# Design review: a minibinder against a plant UspA domain

The target is a UspA domain-containing protein from land plants, and its sequence here may cover just one domain. The binding site combines helical and loop surfaces with neighbouring strands.

Target sequence: MDGERYIGVALDYSPSSRYALKWSIKNVLRENDHLIIVVVNKDNLLEGGQPALWEASGTPLIPLQEAENIIYQQNYQLTIDEELKTVLHEAVAKKIVVVFKVYWGDAKEKLCSSVVDVPLDYLVMGCRGLSSIKRAFMGSVSNYVVNNVPCPVTIVKLPPS

Starting binder, 79 residues: SLTSEEKSFARETPAAVKRLFLKQAKVLNEIVEKGEKLKPDDKELALSHFRYYYRNFKLKGMNDLAEAAEKSIKTAEGQ

Here is the predicted structure of the unmutated complex.
């Protein structure tokens, strides 16, 4: 396994996280790296489903070709819109291995878990997520993760418009 | 050389995959003990997960765990 890197990118579909993903593909990832897209869903969205067999542990790693299947997207609450598809295809064109890891629950806790579970060599995050307070320099999730994970973390800021 | 899927299988450590499998197998067994059935979508995903664990354990030579995963596959198929 020598020479392969496992680079995580936290995705909550916010402008910051989408930019961080694109930035990482351009500036961090190389041929033969594994891009691990880490998604954390809220755990109480669909209570009519059966107990989440995977709620405490998250999913296994899901290759991109499985994640593009509509059944997986619906059941894992993944959204691969046209913008995201374009970005991920750029990664594939660079021979980056694209994989998803999906969790349910508290984003800051599960992002920290992902570093240990995969494990990740490196984590990239956007500065703020969908639910971040606009006044803060960093969202509460990114601030917590930077202070609590054992791997290097890069926080990517959106450029000024 | 390994396919993209095989590289993904190889990445998760034996301890990490075992932990995922044992947690999910426990929940499946609790469902069976309650006499409950899996909804079709949950059944499909559960089978996908246990087949993933089975292949991973086989790839890594963990035959006892592969046998346990095979049992979980059969259990989920019956639900």
């Amino acid at each position: 396994m020598d020479g392969e890197r496992y680079i995580g990118v936290a995705l909550d579909y916010s402008p910051s996280s989408r930019y961080a993903l694109k930035w990482s593909i351009k500036n961090v990832l190389r041929e033969n790296d594994h891009l691990i897209i880490v998604v954390v869903n809220k755990d109480n969205l669909l209570e009519g489903g059966q107990p989440a067999l995977w709620e405490a542990s998250g999913t296994p790693l899901i290759p991109l070709q499985e994640a593009e299947n509509i059944i997986y997207q619906q059941n894992y609450q993944l959204t691969i819109d046209e913008e995201l598809k374009t970005v991920l295809h750029e990664a594939v064109a660079k021979k980056i291995v694209v994989v998803f890891k999906v969790y349910w629950g508290d984003a800051k806790e599960k992002l920290c878990s992902s570093v240990v579970d995969v494990p990740l060599d490196y984590l990239v995050m956007g500065c703020r997520g969908l639910s971040s307070i606009k006044r803060a320099f960093m969202g509460s999730v990114s601030n917590y993760v930077v202070n609590n994970v054992p791997c290097p973390v890069t926080i990517v800021k959106l450029p000024p418009s | 050389s390994l396919t993209s899927e095989e590289k993904s299988f190889a990445r998760e450590t034996p301890a990490a995959v075992k932990r995922l499998f044992l947690k999910q197998a426990k929940v499946l067994n609790e469902i069976v003990e309650k006499g409950e059935k899996l909804k079709p979508d949950d059944k499909e995903l559960a089978l996908s997960h246990f087949r993933y664990y089975y292949r991973n354990f086989k790839l890594k030579g963990m035959n006892d765990l592969a046998e346990a995963a095979e049992k979980s596959i059969k259990t989920a198929e019956g639900q």

All structures and outcomes below come from computation, and none has been measured experimentally.

At the start, the binder's helix 1 and the loop after it reach target Y6, L61, K101 and the region around P119. Helix 2 runs past target L53 and S57, while helix 3 meets target W54, P60, Y72 and Y76. Each variant mutates the working design, the best binder so far, and is compared with it.

## The first loop and helix 2

Should the binder carry E12->D + L28->F, its predicted affinity falls. Binder E12, in the first loop, forms a salt bridge with target K101, while L28 on helix 2 only grazes target L53. A shorter acid might miss the lysine, and a ring might crowd helix 2, but the variant cannot be placed reliably enough to tell.

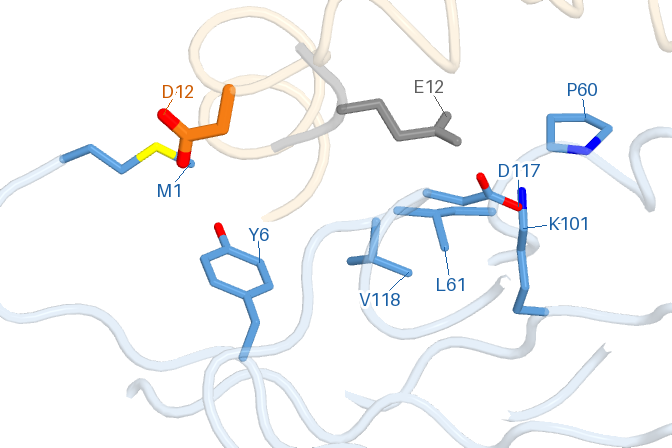
E12->D laid onto the earlier pose, with the old side chain gray, the new one orange and target residues, including L61 and K101, blue. Each close-up shows one of several predicted models, with close polar atoms joined by dashes; the discussion ignores those that don't recur across predictions.

The short version for L20->V + K39->L: worse binding is expected. Binder L20 on helix 2 rests against target S57, and loop residue K39 hydrogen-bonds to the backbone of target G48. Valine has less reach than leucine, and a leucine side chain cannot donate a hydrogen bond. Either could matter, though the new contacts are uncertain.

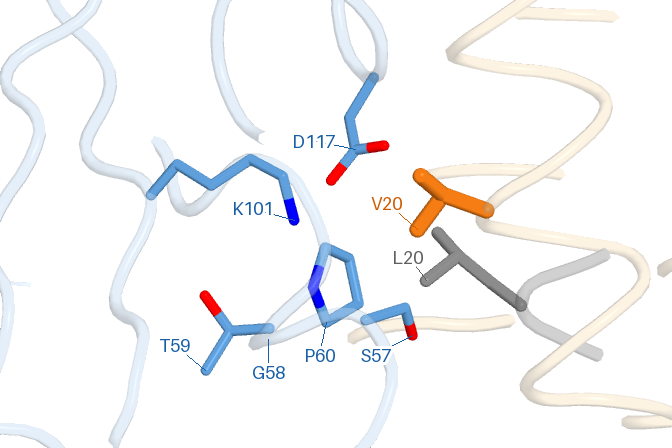
L20->V beside target S57, G58, T59 and P60.

With E12->L + L20->M, the modelled complex seems more loosely bound. Leucine removes the charge that pairs with target K101, and methionine puts a more flexible chain beside target S57. Losing the salt bridge is a plausible cost, but no dependable structure confirms it. The starting sequence remains the working design.

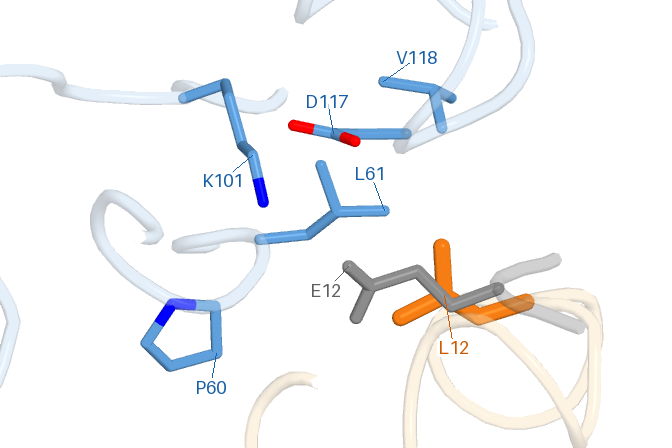
E12->L laid onto the earlier pose, near target L61, K101 and V118.

## Helix 3 and the aromatic patch

With D42->V + L45->V, the binder is predicted to hold the target far more tightly. Binder position 42 trades a hydrogen bond to the backbone of target Q50 for nonpolar contact with target W54. V45 keeps the leucine's partners, target W54, N75 and Y76, and adds Y72.

Elsewhere, binder E12 gains a hydrogen bond to the backbone of target L61, and binder A16 and L20 meet target D117 and T59, respectively. Compact hydrophobic side chains may let the whole binder settle better against the aromatic patch, although neither mutation can be credited alone. Both enter the working design.

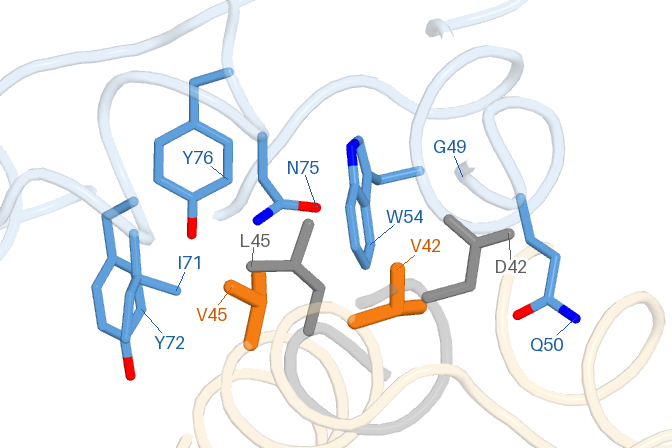
D42->V + L45->V among target Q50, W54, Y72, N75 and Y76.

## Across the helices and connecting loops

The S4->R + L38->K change seems to hurt predicted binding badly. Binder S4 on helix 1 has no lasting target contact, and loop residue L38 only brushes target Q50. Both mutations add positive charge, but the variant has no trustworthy placement, and the old contacts do not explain the loss.

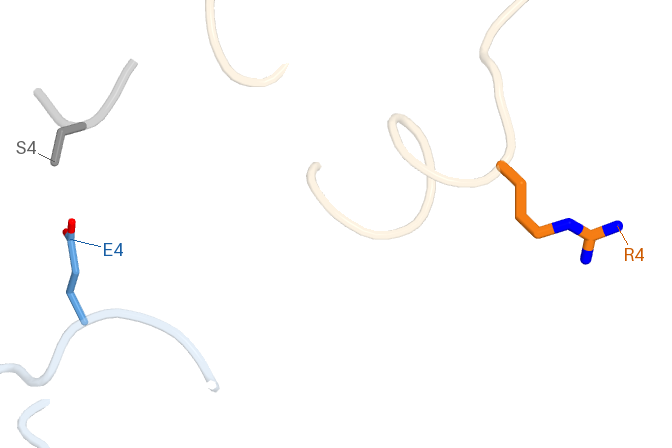
S4->R laid onto the earlier pose, near target E4.

K23->R + V45->Y probably impairs binding, and the computed loss is large. Binder K23 lies against target S57, and arginine preserves its charge. Tyrosine is much bulkier than the valine seated among target W54, Y72, N75 and Y76. Crowding there is a reasonable suspicion, though the new arrangement is unresolved and the mutations are not separated.

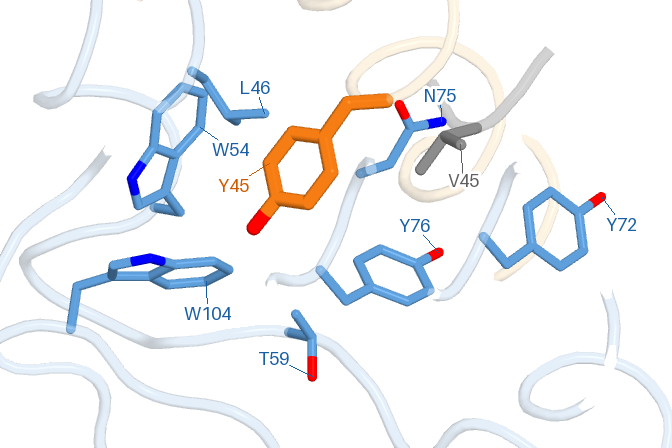
V45->Y among target W54, Y72, N75 and Y76.

Should the binder carry S8->G + E12->I, its affinity is expected to fall sharply. Glycine on helix 1 gives up the serine's hydrogen bond to target H34. Isoleucine touches target L61, P63 and V99, but the salt bridge to target K101 and the hydrogen bonds to the L61 and V118 backbones disappear. The binder shifts, and its R11 loses contacts with target Y6, V118 and P119, suggesting that the lost polar links help position this end.

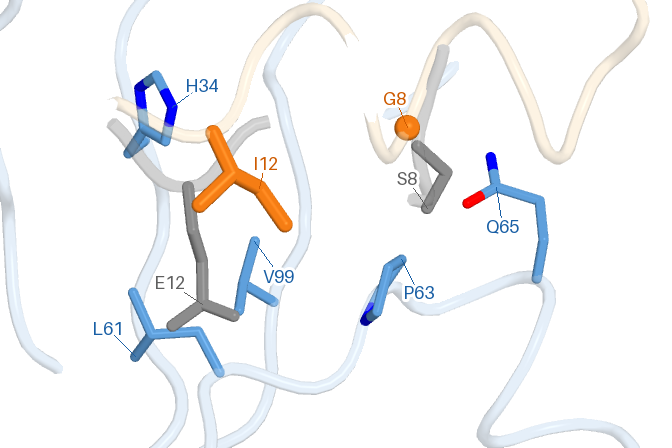
S8->G + E12->I near target H34, L61, P63 and V99, with the old binder laid onto the new pose.

The short version for S8->I + L38->S: much worse predicted binding. Isoleucine lacks the hydroxyl that binder S8 offers target H34, and serine shortens a loop residue at the fringe of target Q50. The missing hydrogen bond may contribute, but without a reliable complex the cause stays open.

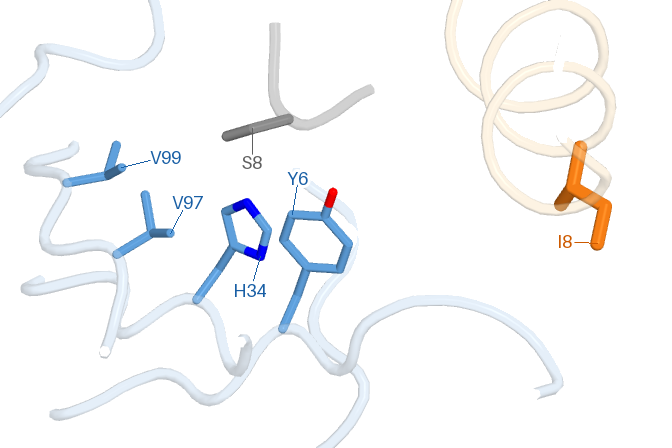
S8->I laid onto the earlier pose, near target Y6, H34, V97 and V99.

With L28->Y, the modelled complex seems far more loosely bound. Binder L28 makes only glancing contact with target L53, which does not account for the result, and the variant has no well-defined placement. A large ring may disturb how the binder's own helices fit together, which would also agree with the earlier variant containing L28->F.

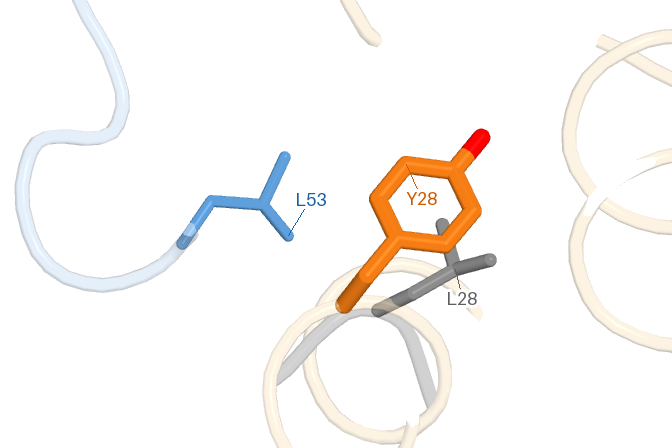
L28->Y laid onto the earlier pose, beside target L53.

## The target-facing side of helix 3

With V42->S + V45->F, the binder is predicted to bind much less tightly. Serine leaves target W54 and hydrogen-bonds to the backbone of target Q50, as the original aspartate does. Phenylalanine reaches target L46 and W104 but loses Y72. The binder shifts, and its R11 again loses contacts with target Y6, V118 and P119. Extra local contact appears to come at the expense of the overall fit.

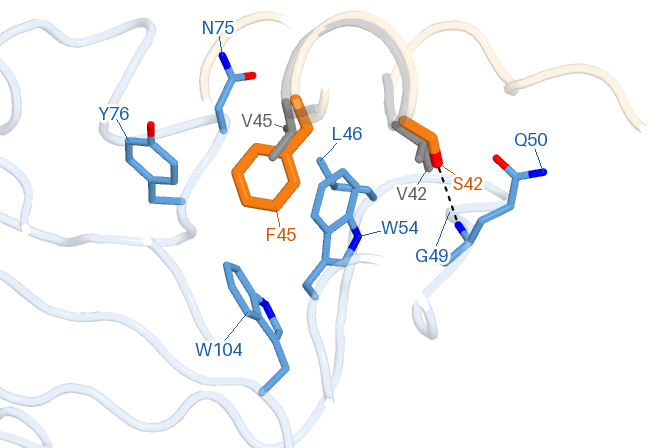
V42->S + V45->F near target Q50, W54, Y76 and W104, with the old binder laid onto the new pose.

The E44->I change seems to do little or nothing to computed binding. Isoleucine keeps the glutamate's contact with target Y72 and adds target I71. Meanwhile, binder Q24 loses contact with target W54, and binder S48 its hydrogen bond to target E66. The gains and losses may cancel, and the working design keeps E44.

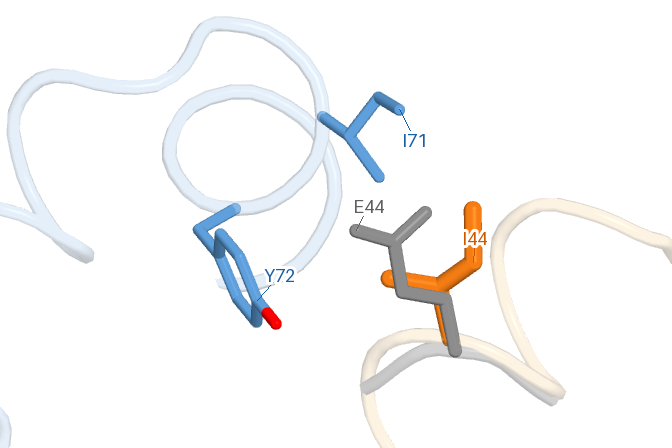
E44->I beside target I71 and Y72.

## Around the target's 57–63 stretch

E12->F is expected to impair binding severely. The ring lies against target P60, L61, K101, D117 and V118, but the salt bridge and the hydrogen bonds to the target backbone are gone. Binder L20 and I31 also lose contacts. Because this mutation stands alone, it is good evidence that nonpolar bulk does not replace the glutamate's polar interactions.

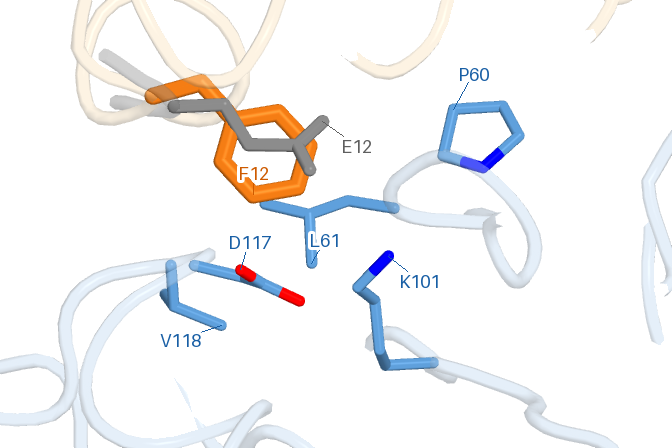
E12->F among target P60, L61, K101, D117 and V118.

Should the binder carry F9->L, its predicted affinity rises. The phenylalanine on helix 1 has no consistent target contact, whereas leucine nestles against target L61 and P63. The smaller, more adaptable side chain probably fits this nonpolar loop surface better than a rigid ring. L9 joins the working design.

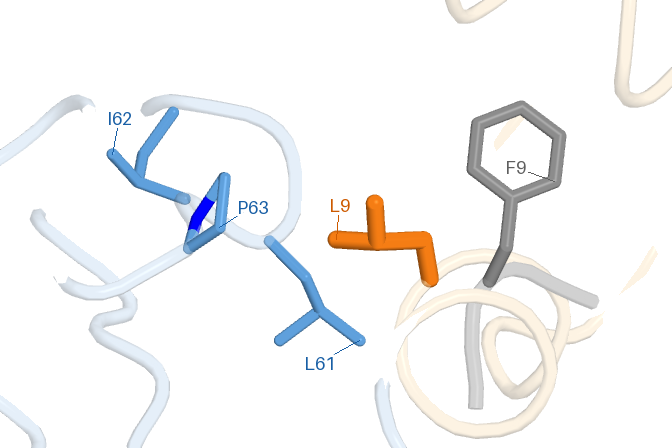
F9->L beside target L61, I62 and P63.

The short version for E5->L + K23->Y: better binding is expected. On helix 1, leucine keeps the contact with target P63 and presents an uncharged surface to the proline. On helix 2, tyrosine covers target A56 as well as S57. Binder Y52 gains target L61, while binder L20 loses target P60. Either mutation could supply the benefit, and both are carried forward.

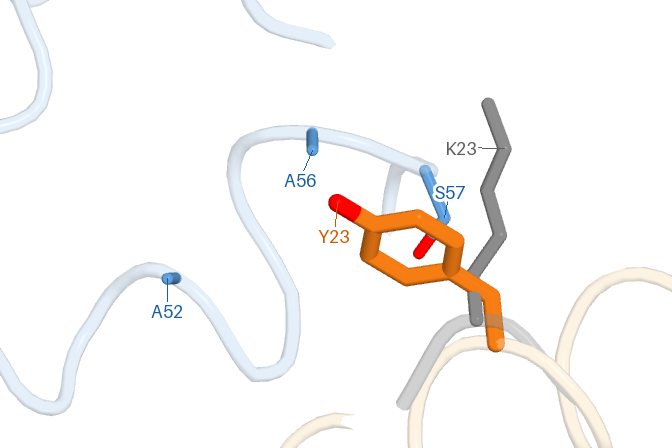
K23->Y beside target A52, A56 and S57.

With R11->P + Y52->F, the computed complex seems much more loosely bound. Binder R11 lies along target Y6, V118 and P119, hydrogen-bonds to the P119 backbone and pairs with target D121. Proline retains only a faint contact with Y6 and may distort helix 1, where binder S8 and L9 also lose contacts. On helix 3, F52 keeps target P60 but loses L61. The proline is the likelier cause, though it is not tested alone.

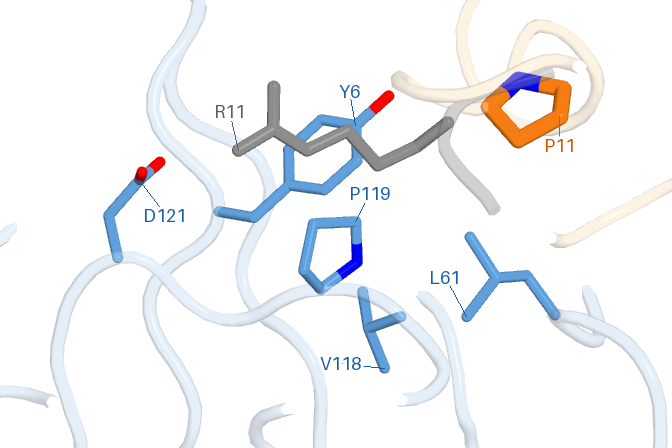
R11->P near target Y6, V118, P119 and D121.

With L20->P, the modelled binder appears to bind less tightly. Proline scarcely reaches target S57, against which the leucine rests, and it lacks the backbone amide hydrogen that a helix uses. Binder L5, S8 and L9 lose contacts with target P63, H34 and L61, respectively, so a disturbance in helix 2 may spread to helix 1.

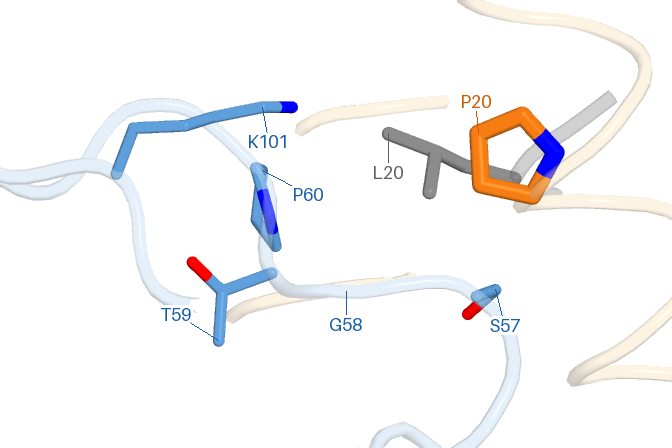
L20->P beside target S57, G58, T59 and P60.

## Helix 1, the loops and the start of helix 3

The K7->R change seems to leave predicted binding about where it is. Both side chains form a salt bridge from helix 1 to target E4, and arginine also leans against that residue. Either positive group appears to serve, and the working design keeps K7.

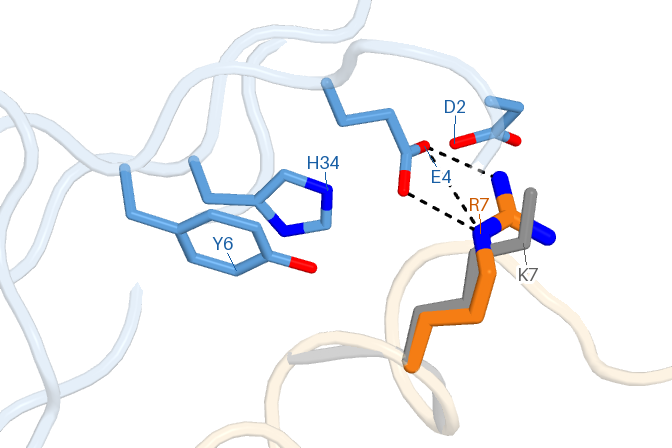
K7->R near target D2, E4, Y6 and H34.

E12->R + L38->P is predicted to impair binding greatly. Arginine reverses the charge facing target K101, and proline constrains a binder loop that skims target Q50 and L53. Repulsion from the lysine is plausible, but the variant's contacts cannot be established, and the proline may add its own cost.

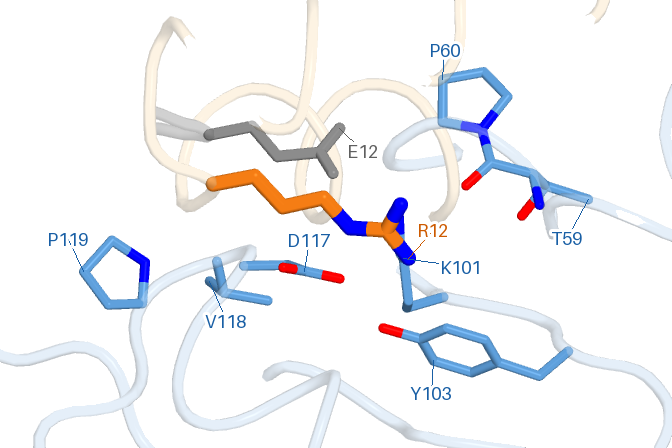
E12->R laid onto the earlier pose, near target P60, K101, D117 and V118.

Should the binder carry E12->R + D41->L, its computed affinity falls steeply. Besides the same charge reversal, leucine replaces the aspartate on helix 3 that hydrogen-bonds to target N75. No credible arrangement emerges here either. The shared arginine is the natural suspect in both variants, although neither isolates it.

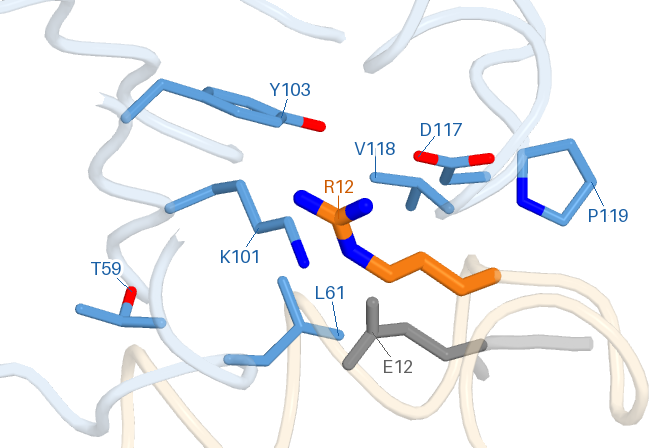
E12->R laid onto the earlier pose, near target L61, K101, Y103 and D117.

## The whole interface

The best design overall carries E5->L + F9->L + K23->Y + D42->V + L45->V. It is predicted to bind far better than the start, and its interface is modelled with confidence.

Final sequence: SLTSLEKSLARETPAAVKRLFLYQAKVLNEIVEKGEKLKPDVKEVALSHFRYYYRNFKLKGMNDLAEAAEKSIKTAEGQ

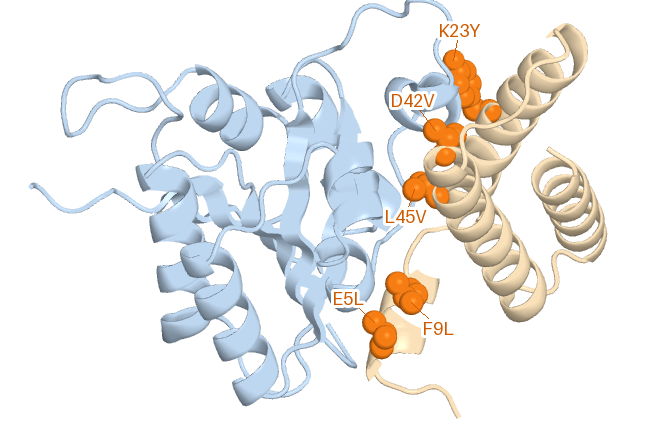
The final complex, with the target pale blue, the binder pale orange and the side chains that differ from the start as orange spheres.

At the target's aromatic patch of W54, Y72 and Y76, the predictions favor small hydrophobic residues at binder positions 42 and 45, with two valines the best pair tried. They also favor leucine at binder position 9, beside target L61, and the combination of binder L5 and Y23 against target P63, A56 and S57.

The predictions also favor keeping the polar anchors. Glutamate at binder position 12, paired with target K101, has the strongest support. Binder R11, by target D121, and binder S8, by target H34, look worth retaining, though that evidence comes from paired mutations. Binder Q24 and H49 make hydrogen bonds in the middle of the site but are never varied. Position 7 accepts lysine or arginine, and position 44 glutamate or isoleucine.

Single mutations argue against phenylalanine at binder position 12, proline at 20 and tyrosine at 28. Paired mutations add caution about other replacements at 12, proline at 11, aromatic rings at 45 and polar residues at 42. Even the lightly engaged binder L38 is best left alone until tested separately, since every variant that changes it is predicted to bind much worse.